# Mutating a nanobody against ribosomal protein bS20

The target is small ribosomal subunit protein bS20 from Lactobacillaceae.

Target sequence: MPVIKSAIERMRTNEEARKKNASQKNEMRSAIKKFEKAEASGADDLDSAYRDAVAAIDHAKSKGLIKANNANRKKSHLANRLAKNDN

Starting nanobody, numbered sequentially: EVQLVESGGGLVQAGGSLRLSCAASGSISDMNLLRWYRQAPGKQRELVASITSGGVTKYVDSVKGRFTISRDNAENTLYLQMNSLKPEDTAVYYCWDMSASSGAQEYWGQGTQVTVSS

Predicted structure:
Amino acid sequence: MPVIKSAIERMRTNEEARKKNASQKNEMRSAIKKFEKAEASGADDLDSAYRDAVAAIDHAKSKGLIKANNANRKKSHLANRLAKNDN
Amino acid sequence: EVQLVESGGGLVQAGGSLRLSCAASGSISDMNLLRWYRQAPGKQRELVASITSGGVTKYVDSVKGRFTISRDNAENTLYLQMNSLKPEDTAVYYCWDMSASSGAQEYWGQGTQVTVSS
């Protein structure tokens, strides 16, 4: 029965990692969506939303949830949108 | 860790020109958004101009047509060309970066003084 217990421990550890990874990806998507909503509504605090989105993208990249090229494209897109809204 | 150092400030007569430089210790190719700010005595720091890695630029209305922001990724340097300077442009000028590699940490230079006399 030791092999069965080891497999159960590995399955539980994998499930915990999967839940953490999904949660971190959701945080990134939520931060990006918040920036997009702030941009669309003309919010005063667009810089803060941009900062939060970039931080969330960088965090997802550092955890390996997205590749470096993907992260760079997302940040470049946000920067271009923010710059167009700079006064 | 990024360090930003401004230079090129000085005293100039109204109608004159100055070119500010901001040297970065890290690669600015990773700096998706760069800005120049300025702060006049007794005033809040204000955005002057911004430029993205994709070349999108924006200016505050009071400097449009007079100031040009640019970047040289190979030299890791941000520039502000200031033409037709006015006494109202007198301020300490700061470059600003939000490094993508540092979790959106903001970096500020120490500033360079621009003084425009009438």

All structures and binding effects here come from prediction, not measurement.

## The CDR loops and the target's helices

How does the starting nanobody fare with methionine in place of Leu34 in CDR1 and tyrosine in place of Ser99 in CDR3?

It ranks better and becomes the reference, the best design so far, on which further candidates are built. Neither position holds a steady contact with the target before or after, so the contacts do not explain the gain.

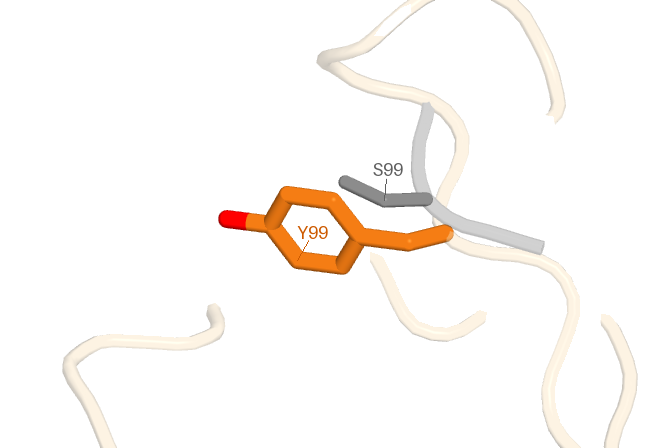
Tyrosine in place of Ser99, with no target residue near enough to draw; close-ups show old side chains in gray, new ones in orange and target residues in blue. Only one of the repeated predictions is pictured each time, with dashes for its possible hydrogen bonds; some don't hold up in repeat predictions, and the text doesn't count them.

What follows from leucine in place of Thr52 in CDR2?

Predicted binding is far weaker, with no reliable docking arrangement. Thr52 rests against the target's Ala79 and Asn80 and hydrogen-bonds to Asn80. Leucine is larger and has no hydroxyl, so it probably both crowds the helix and forfeits that bond.

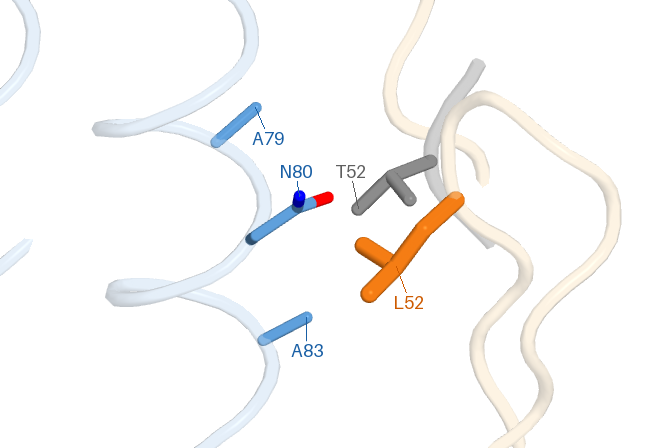
Leucine in place of Thr52, beside the target's Ala79, Asn80 and Ala83.

Does glutamine in place of Asn32 in CDR1 make a difference?

The candidate ranks about the same, so Asn32 stays. Both amides lie against the target's Lys75, which suggests that this spot tolerates an extra methylene without rewarding it.

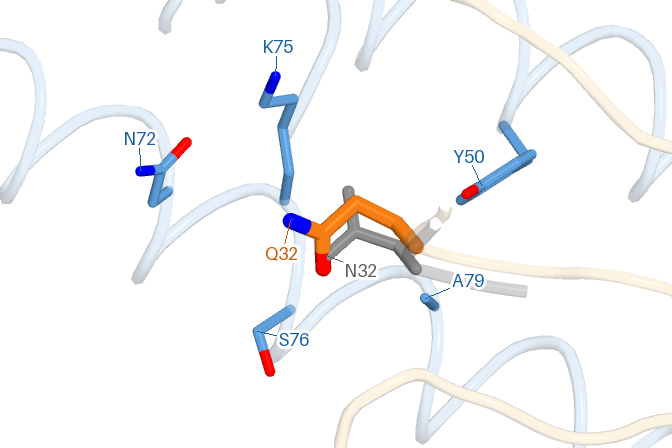
Glutamine in place of Asn32, with target residues including Asn72, Lys75 and Ser76.

What happens with tryptophan in place of Arg35 in CDR1 and arginine in place of Ser101 in CDR3?

The pair is computed to be highly unfavorable, leaving the complex uncertain. In the reference, Arg35 forms salt bridges with the target's Asp47 and Asp86, whereas Ser101 only grazes its Asp58. Tryptophan cannot pair with those charges, a plausible cause, though the two mutations are not separated.

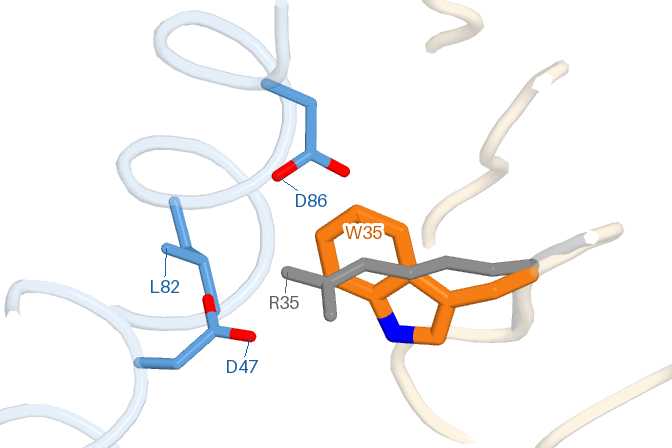
Tryptophan in place of Arg35, overlaid on the reference pose near the target's Asp47, Leu82 and Asp86.

How do asparagine in place of Val56 in CDR2 and glutamine in place of Ala100 in CDR3 compare with the reference?

They rank far worse, and no dependable pose emerges. Val56 ordinarily lies against the target's Asn80 and Lys84, and Ala100 against its Lys75. Both mutations put a polar amide where a compact nonpolar group sat, and either could spoil the fit.

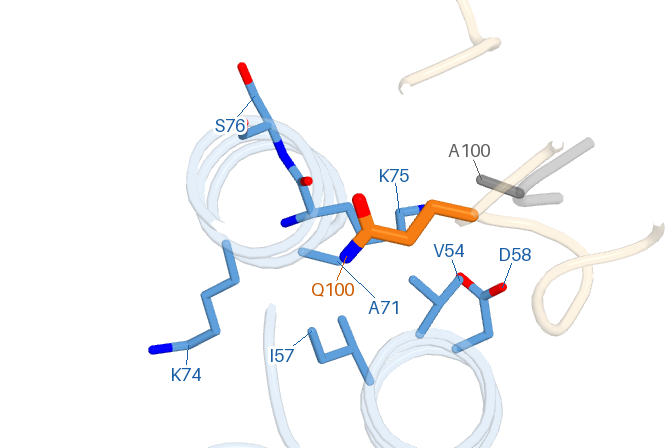
Glutamine in place of Ala100, overlaid on the reference pose among target residues including Val54, Asp58 and Lys75.

What is the effect of phenylalanine in place of Leu33 in CDR1 with valine in place of Glu106 in CDR3?

Together they are expected to reduce affinity sharply, and the nanobody cannot be placed with confidence. Leu33 meets the target's Leu82, while Glu106 lies along its Arg51 and forms a salt bridge with it. The ring may be too bulky, and valine has no charge to offer.

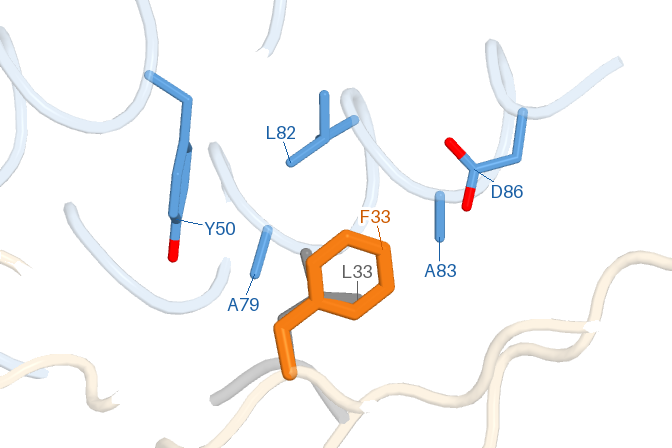
Phenylalanine in place of Leu33, near the target's Tyr50, Leu82 and Ala83.

And tryptophan in place of Glu106, on its own?

Predicted binding is weaker. Trp106 leans on the target's Asp47 and Arg51, but the salt bridge to Arg51 is gone. Added surface contact apparently does not make up for the lost charge pairing.

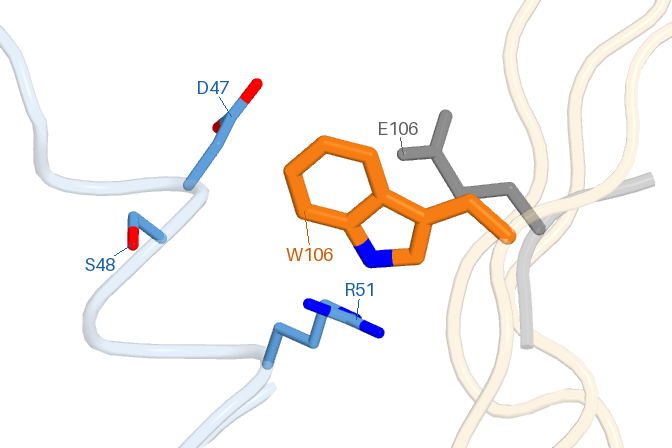
Tryptophan in place of Glu106, beside the target's Asp47, Ser48 and Arg51.

What comes of aspartate in place of Ser50 and proline in place of Thr52, both in CDR2?

This candidate is expected to be a much weaker binder, with no trustworthy pose. Ser50 normally hydrogen-bonds to the target's Asp86, which a second carboxylate would tend to repel. Proline also lacks the hydroxyl that Thr52 can offer the target's Asn80, so both mutations are suspect.

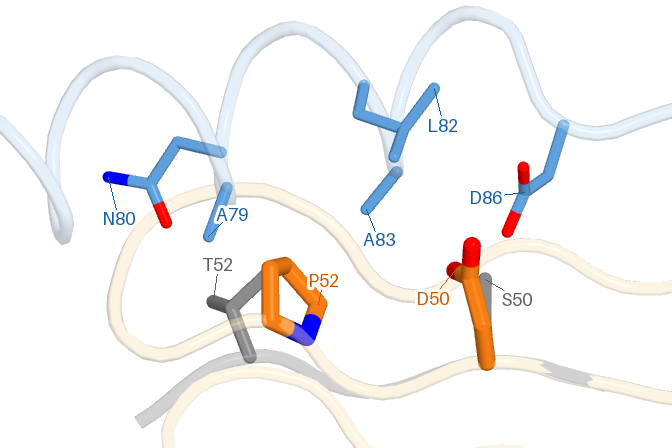
Aspartate in place of Ser50 and proline in place of Thr52, overlaid on the reference pose near the target's Asn80, Ala83 and Asp86.

Where does glycine in place of Asn32 leave the design?

It ranks worse. Gly32 gives up the contact with the target's Lys75 and only brushes its Tyr50 and Ala79, although the nanobody's Ala100 gains a contact with the target's Val54. Since asparagine and glutamine both serve, position 32 seems to need a side chain that reaches Lys75.

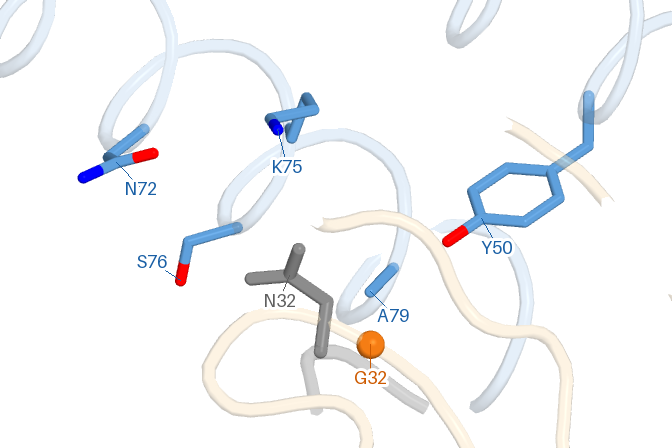
Glycine in place of Asn32, with target residues including Tyr50, Lys75 and Ala79.

How does the nanobody respond to asparagine in place of Thr52 and alanine in place of Gly103 in CDR3?

The combination is computed to be strongly unfavorable, and its docking is unresolved. Asparagine can form hydrogen bonds, but may not reproduce threonine's fit against the target's Ala79 and Asn80. Gly103 only skims the target's Ala55, yet an added methyl could restrict the loop, so the cause remains open.

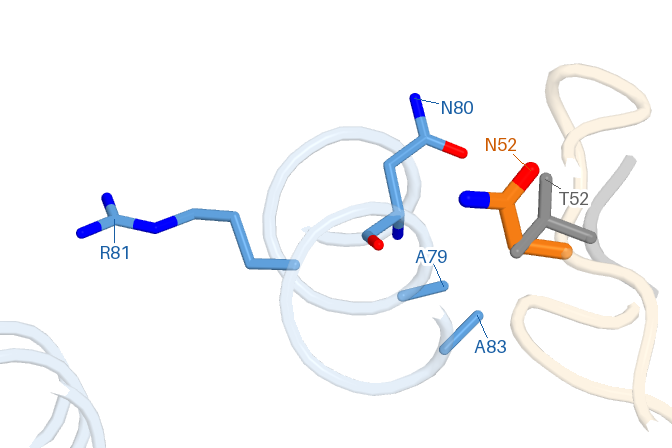
Asparagine in place of Thr52, overlaid on the reference pose beside the target's Ala79, Asn80 and Ala83.

## Around the target's Asp47 and Asp86

What about lysine in place of Arg35 with leucine in place of Lys58 in CDR2?

Predicted binding is much weaker, and no convincing complex forms. Lysine keeps the charge at position 35, but may not span the target's Asp47 and Asp86 as arginine's broad guanidinium group does. Leucine's side chain, meanwhile, cannot supply the hydrogen bonds that Lys58 makes to the target backbone at Lys84 and Asp86.

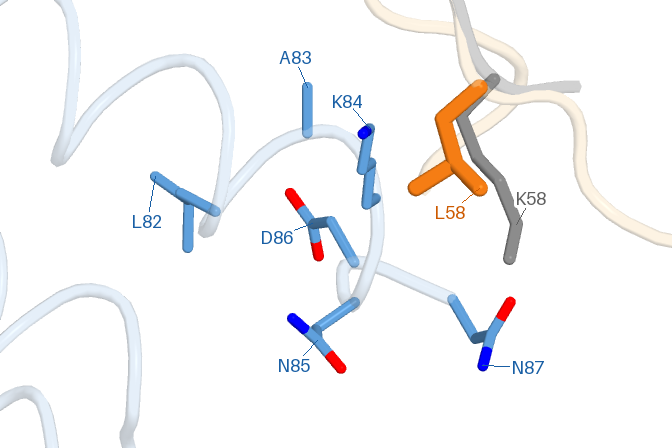
Leucine in place of Lys58, with target residues including Lys84, Asn85 and Asp86.

How does a candidate with tyrosine in place of Arg35 and aspartate in place of Glu106 rank?

It ranks far worse, with no well-defined pose. Tyrosine removes the positive charge between the target's two aspartates, and the shorter acid at position 106 may fall short of the target's Arg51. All the reference's salt bridges are thus at risk together.

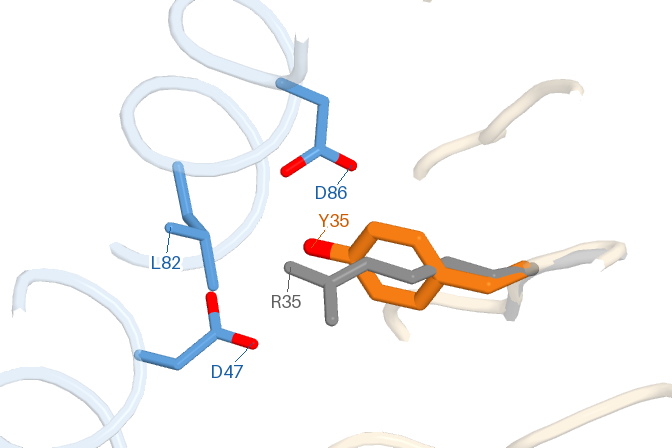
Tyrosine in place of Arg35, overlaid on the reference pose near the target's Asp47, Leu82 and Asp86.

## CDR1 and CDR2 along the target's C-terminal region

What results from isoleucine in place of both Met31 and Leu33 in CDR1?

The pair is expected to enhance affinity greatly, and this candidate becomes the reference. Where Leu33 touches only the target's Leu82, Ile33 also reaches Tyr50 and Ala83, so its different branching may suit this nonpolar patch. Position 31 has no steady contact in either model, but it could shape the loop, and the credit cannot be divided.

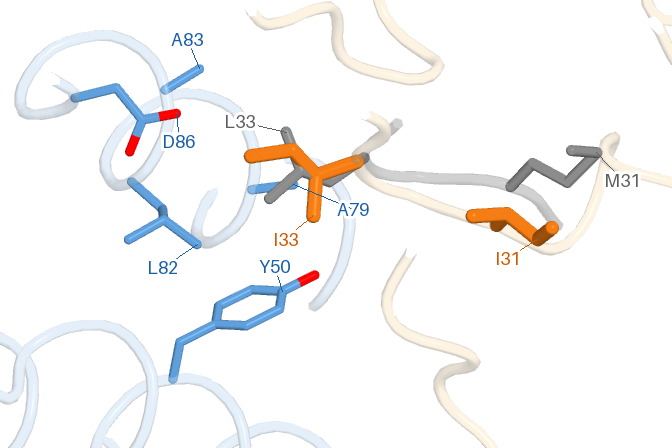
Isoleucine in place of Met31 and Leu33, with target residues including Tyr50, Leu82 and Ala83.

What does asparagine in place of both Ser50 and Ser53 in CDR2 do?

It makes predicted binding far weaker. Asn50 sits against the target's Ala83 without serine's hydrogen bond to Asp86, and Asn53 loses a faint touch with the target's Ser76. The nanobody also loses the Arg35 salt bridge and Leu47 contact with Asp86, and the Lys58 bond to the target's Lys84 backbone. The larger residue at position 50 may be displacing the target's tail.

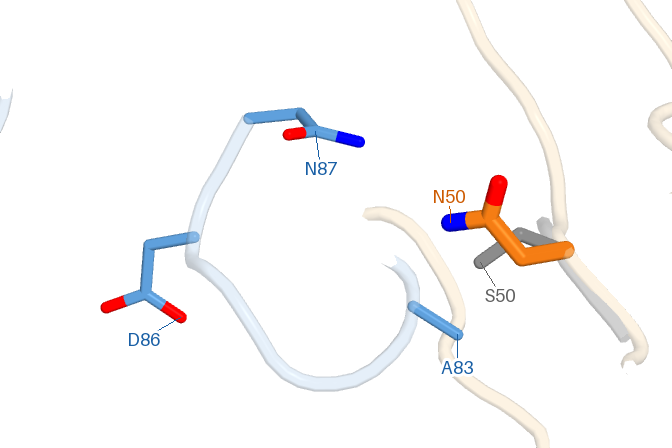
Asparagine in place of Ser50, near the target's Ala83, Asp86 and Asn87.

## CDR3 and neighboring loop positions

Is anything altered by serine in place of Asp30 in CDR1 and glutamate in place of Ser102 in CDR3?

Predicted binding is essentially unchanged, and neither mutation is kept. Position 30 stays free of steady contacts, and Glu102 merely grazes the target's Asp58, a like charge. The nanobody's Ser50 adds some packing against the target's Asp86, to no evident benefit.

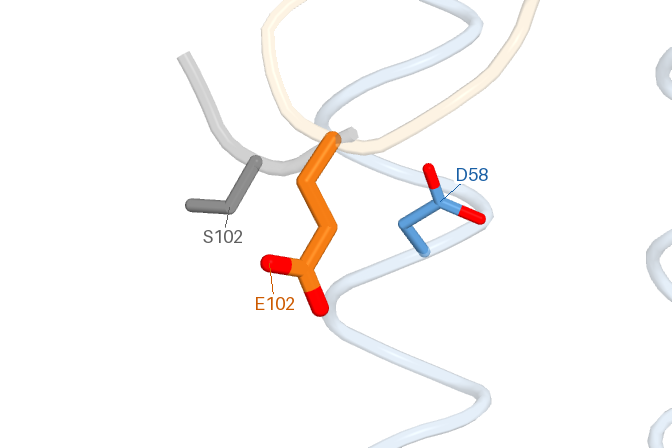
Glutamate in place of Ser102, beside the target's Asp58.

How about arginine in place of Asp30 with glycine in place of Ser102?

This candidate also ranks level with the reference and is set aside. Gly102 gains a backbone hydrogen bond to the target's Asp58, while Arg30 finds no steady partner. Both positions appear tolerant, and a new hydrogen bond need not improve a design.

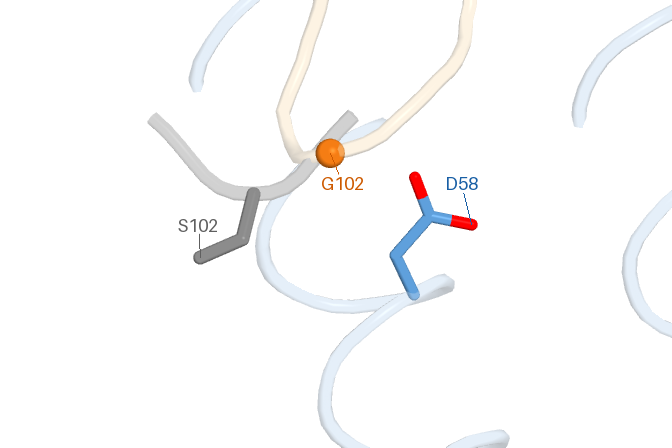
Glycine in place of Ser102, beside the target's Asp58.

What is predicted for arginine in place of Gln105 in CDR3?

The mutation is computed to be about neutral, so Gln105 remains. Neither side chain engages the target steadily, which probably leaves the new charge with little to do. Extra packing between the nanobody's Ser50 and the target's Asp86 again brings no clear gain.

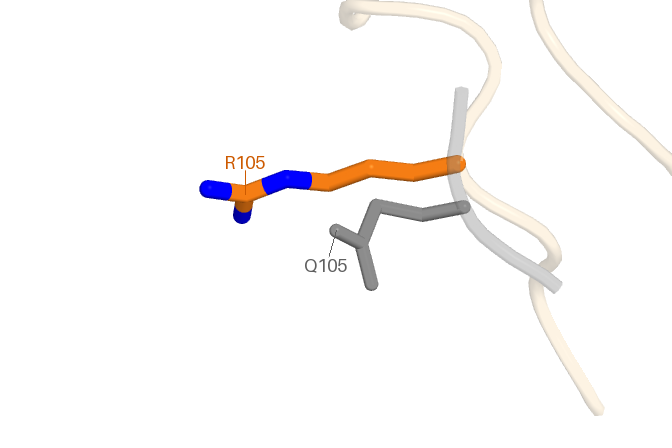
Arginine in place of Gln105, with no target residue near enough to draw.

How does aspartate in place of Tyr99 in CDR3 fare?

Predicted binding is stronger, making this the new reference. Position 99 still has no steady target contact, but its neighbors gain some: Ala100 settles against the target's Tyr50, and the backbones of Ala100 and Ser101 hydrogen-bond to the target's Lys75. Aspartate probably acts indirectly, by favoring a loop shape that presents those backbone groups.

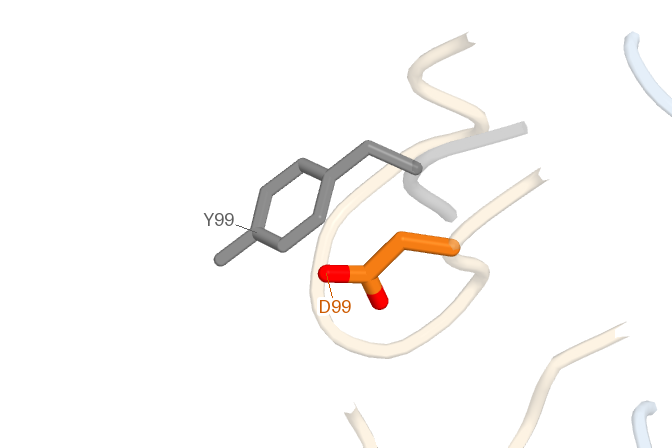
Aspartate in place of Tyr99, with no target residue near enough to draw.

## Facing the target's Leu82 and Asp86

What is the outcome of glutamate in place of Ile33 and arginine in place of Ser50?

The candidate is expected to be a far weaker binder, and its position on the target is uncertain. Glutamate puts a charge where Ile33 meets the target's nonpolar Leu82. Arginine could in principle pair with the target's Asp86, but may be too large for the space from which Ser50 bonds to it. Either could be responsible.

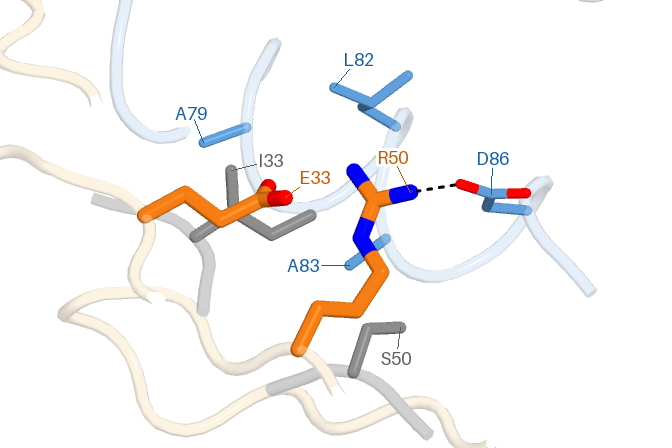
Glutamate in place of Ile33 and arginine in place of Ser50, near the target's Ala79, Leu82, Ala83 and Asp86.

## The whole interface

The best design overall carries isoleucine in place of Met31 and Leu33, methionine in place of Leu34 and aspartate in place of Ser99. It ranks far better than the start, and its interface is confidently predicted.

Final sequence: EVQLVESGGGLVQAGGSLRLSCAASGSISDINIMRWYRQAPGKQRELVASITSGGVTKYVDSVKGRFTISRDNAENTLYLQMNSLKPEDTAVYYCWDMDASSGAQEYWGQGTQVTVSS

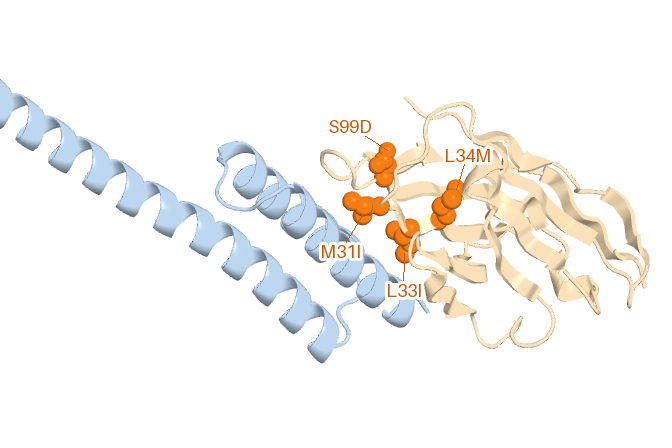
The final complex, with the target in pale blue, the nanobody in pale orange and side chains that differ from the start as orange spheres.

The predictions favor a binder that keeps its charge pairs: Arg35 with the target's Asp47 and Asp86, and Glu106 with its Arg51. They favor small hydroxyl side chains at Ser50 and Thr52, bonding to the target's Asp86 and Asn80, with Lys58 securing the backbone of the target's tail. Among these positions, only 52 and 106 are mutated alone, so the case for the others is less direct.

Compact nonpolar residues supply much of the packing, with Ile33 on the target's Leu82, Val56 on its Asn80 and Lys84, and Ala100 on its Tyr50 and Val54. In the final model, Ile31 also reaches the target's Asn72 and Lys75. An amide side chain suits position 32, and Asp99 appears to help the CDR3 backbone bond to the target's Lys75.

Positions 30, 102 and 105 accept the mutations tried, without predicted gain. The predictions argue against trading salt bridges for aromatic bulk, enlarging positions 50 or 52, removing the side chain at 32, and placing a ring or a charge at 33.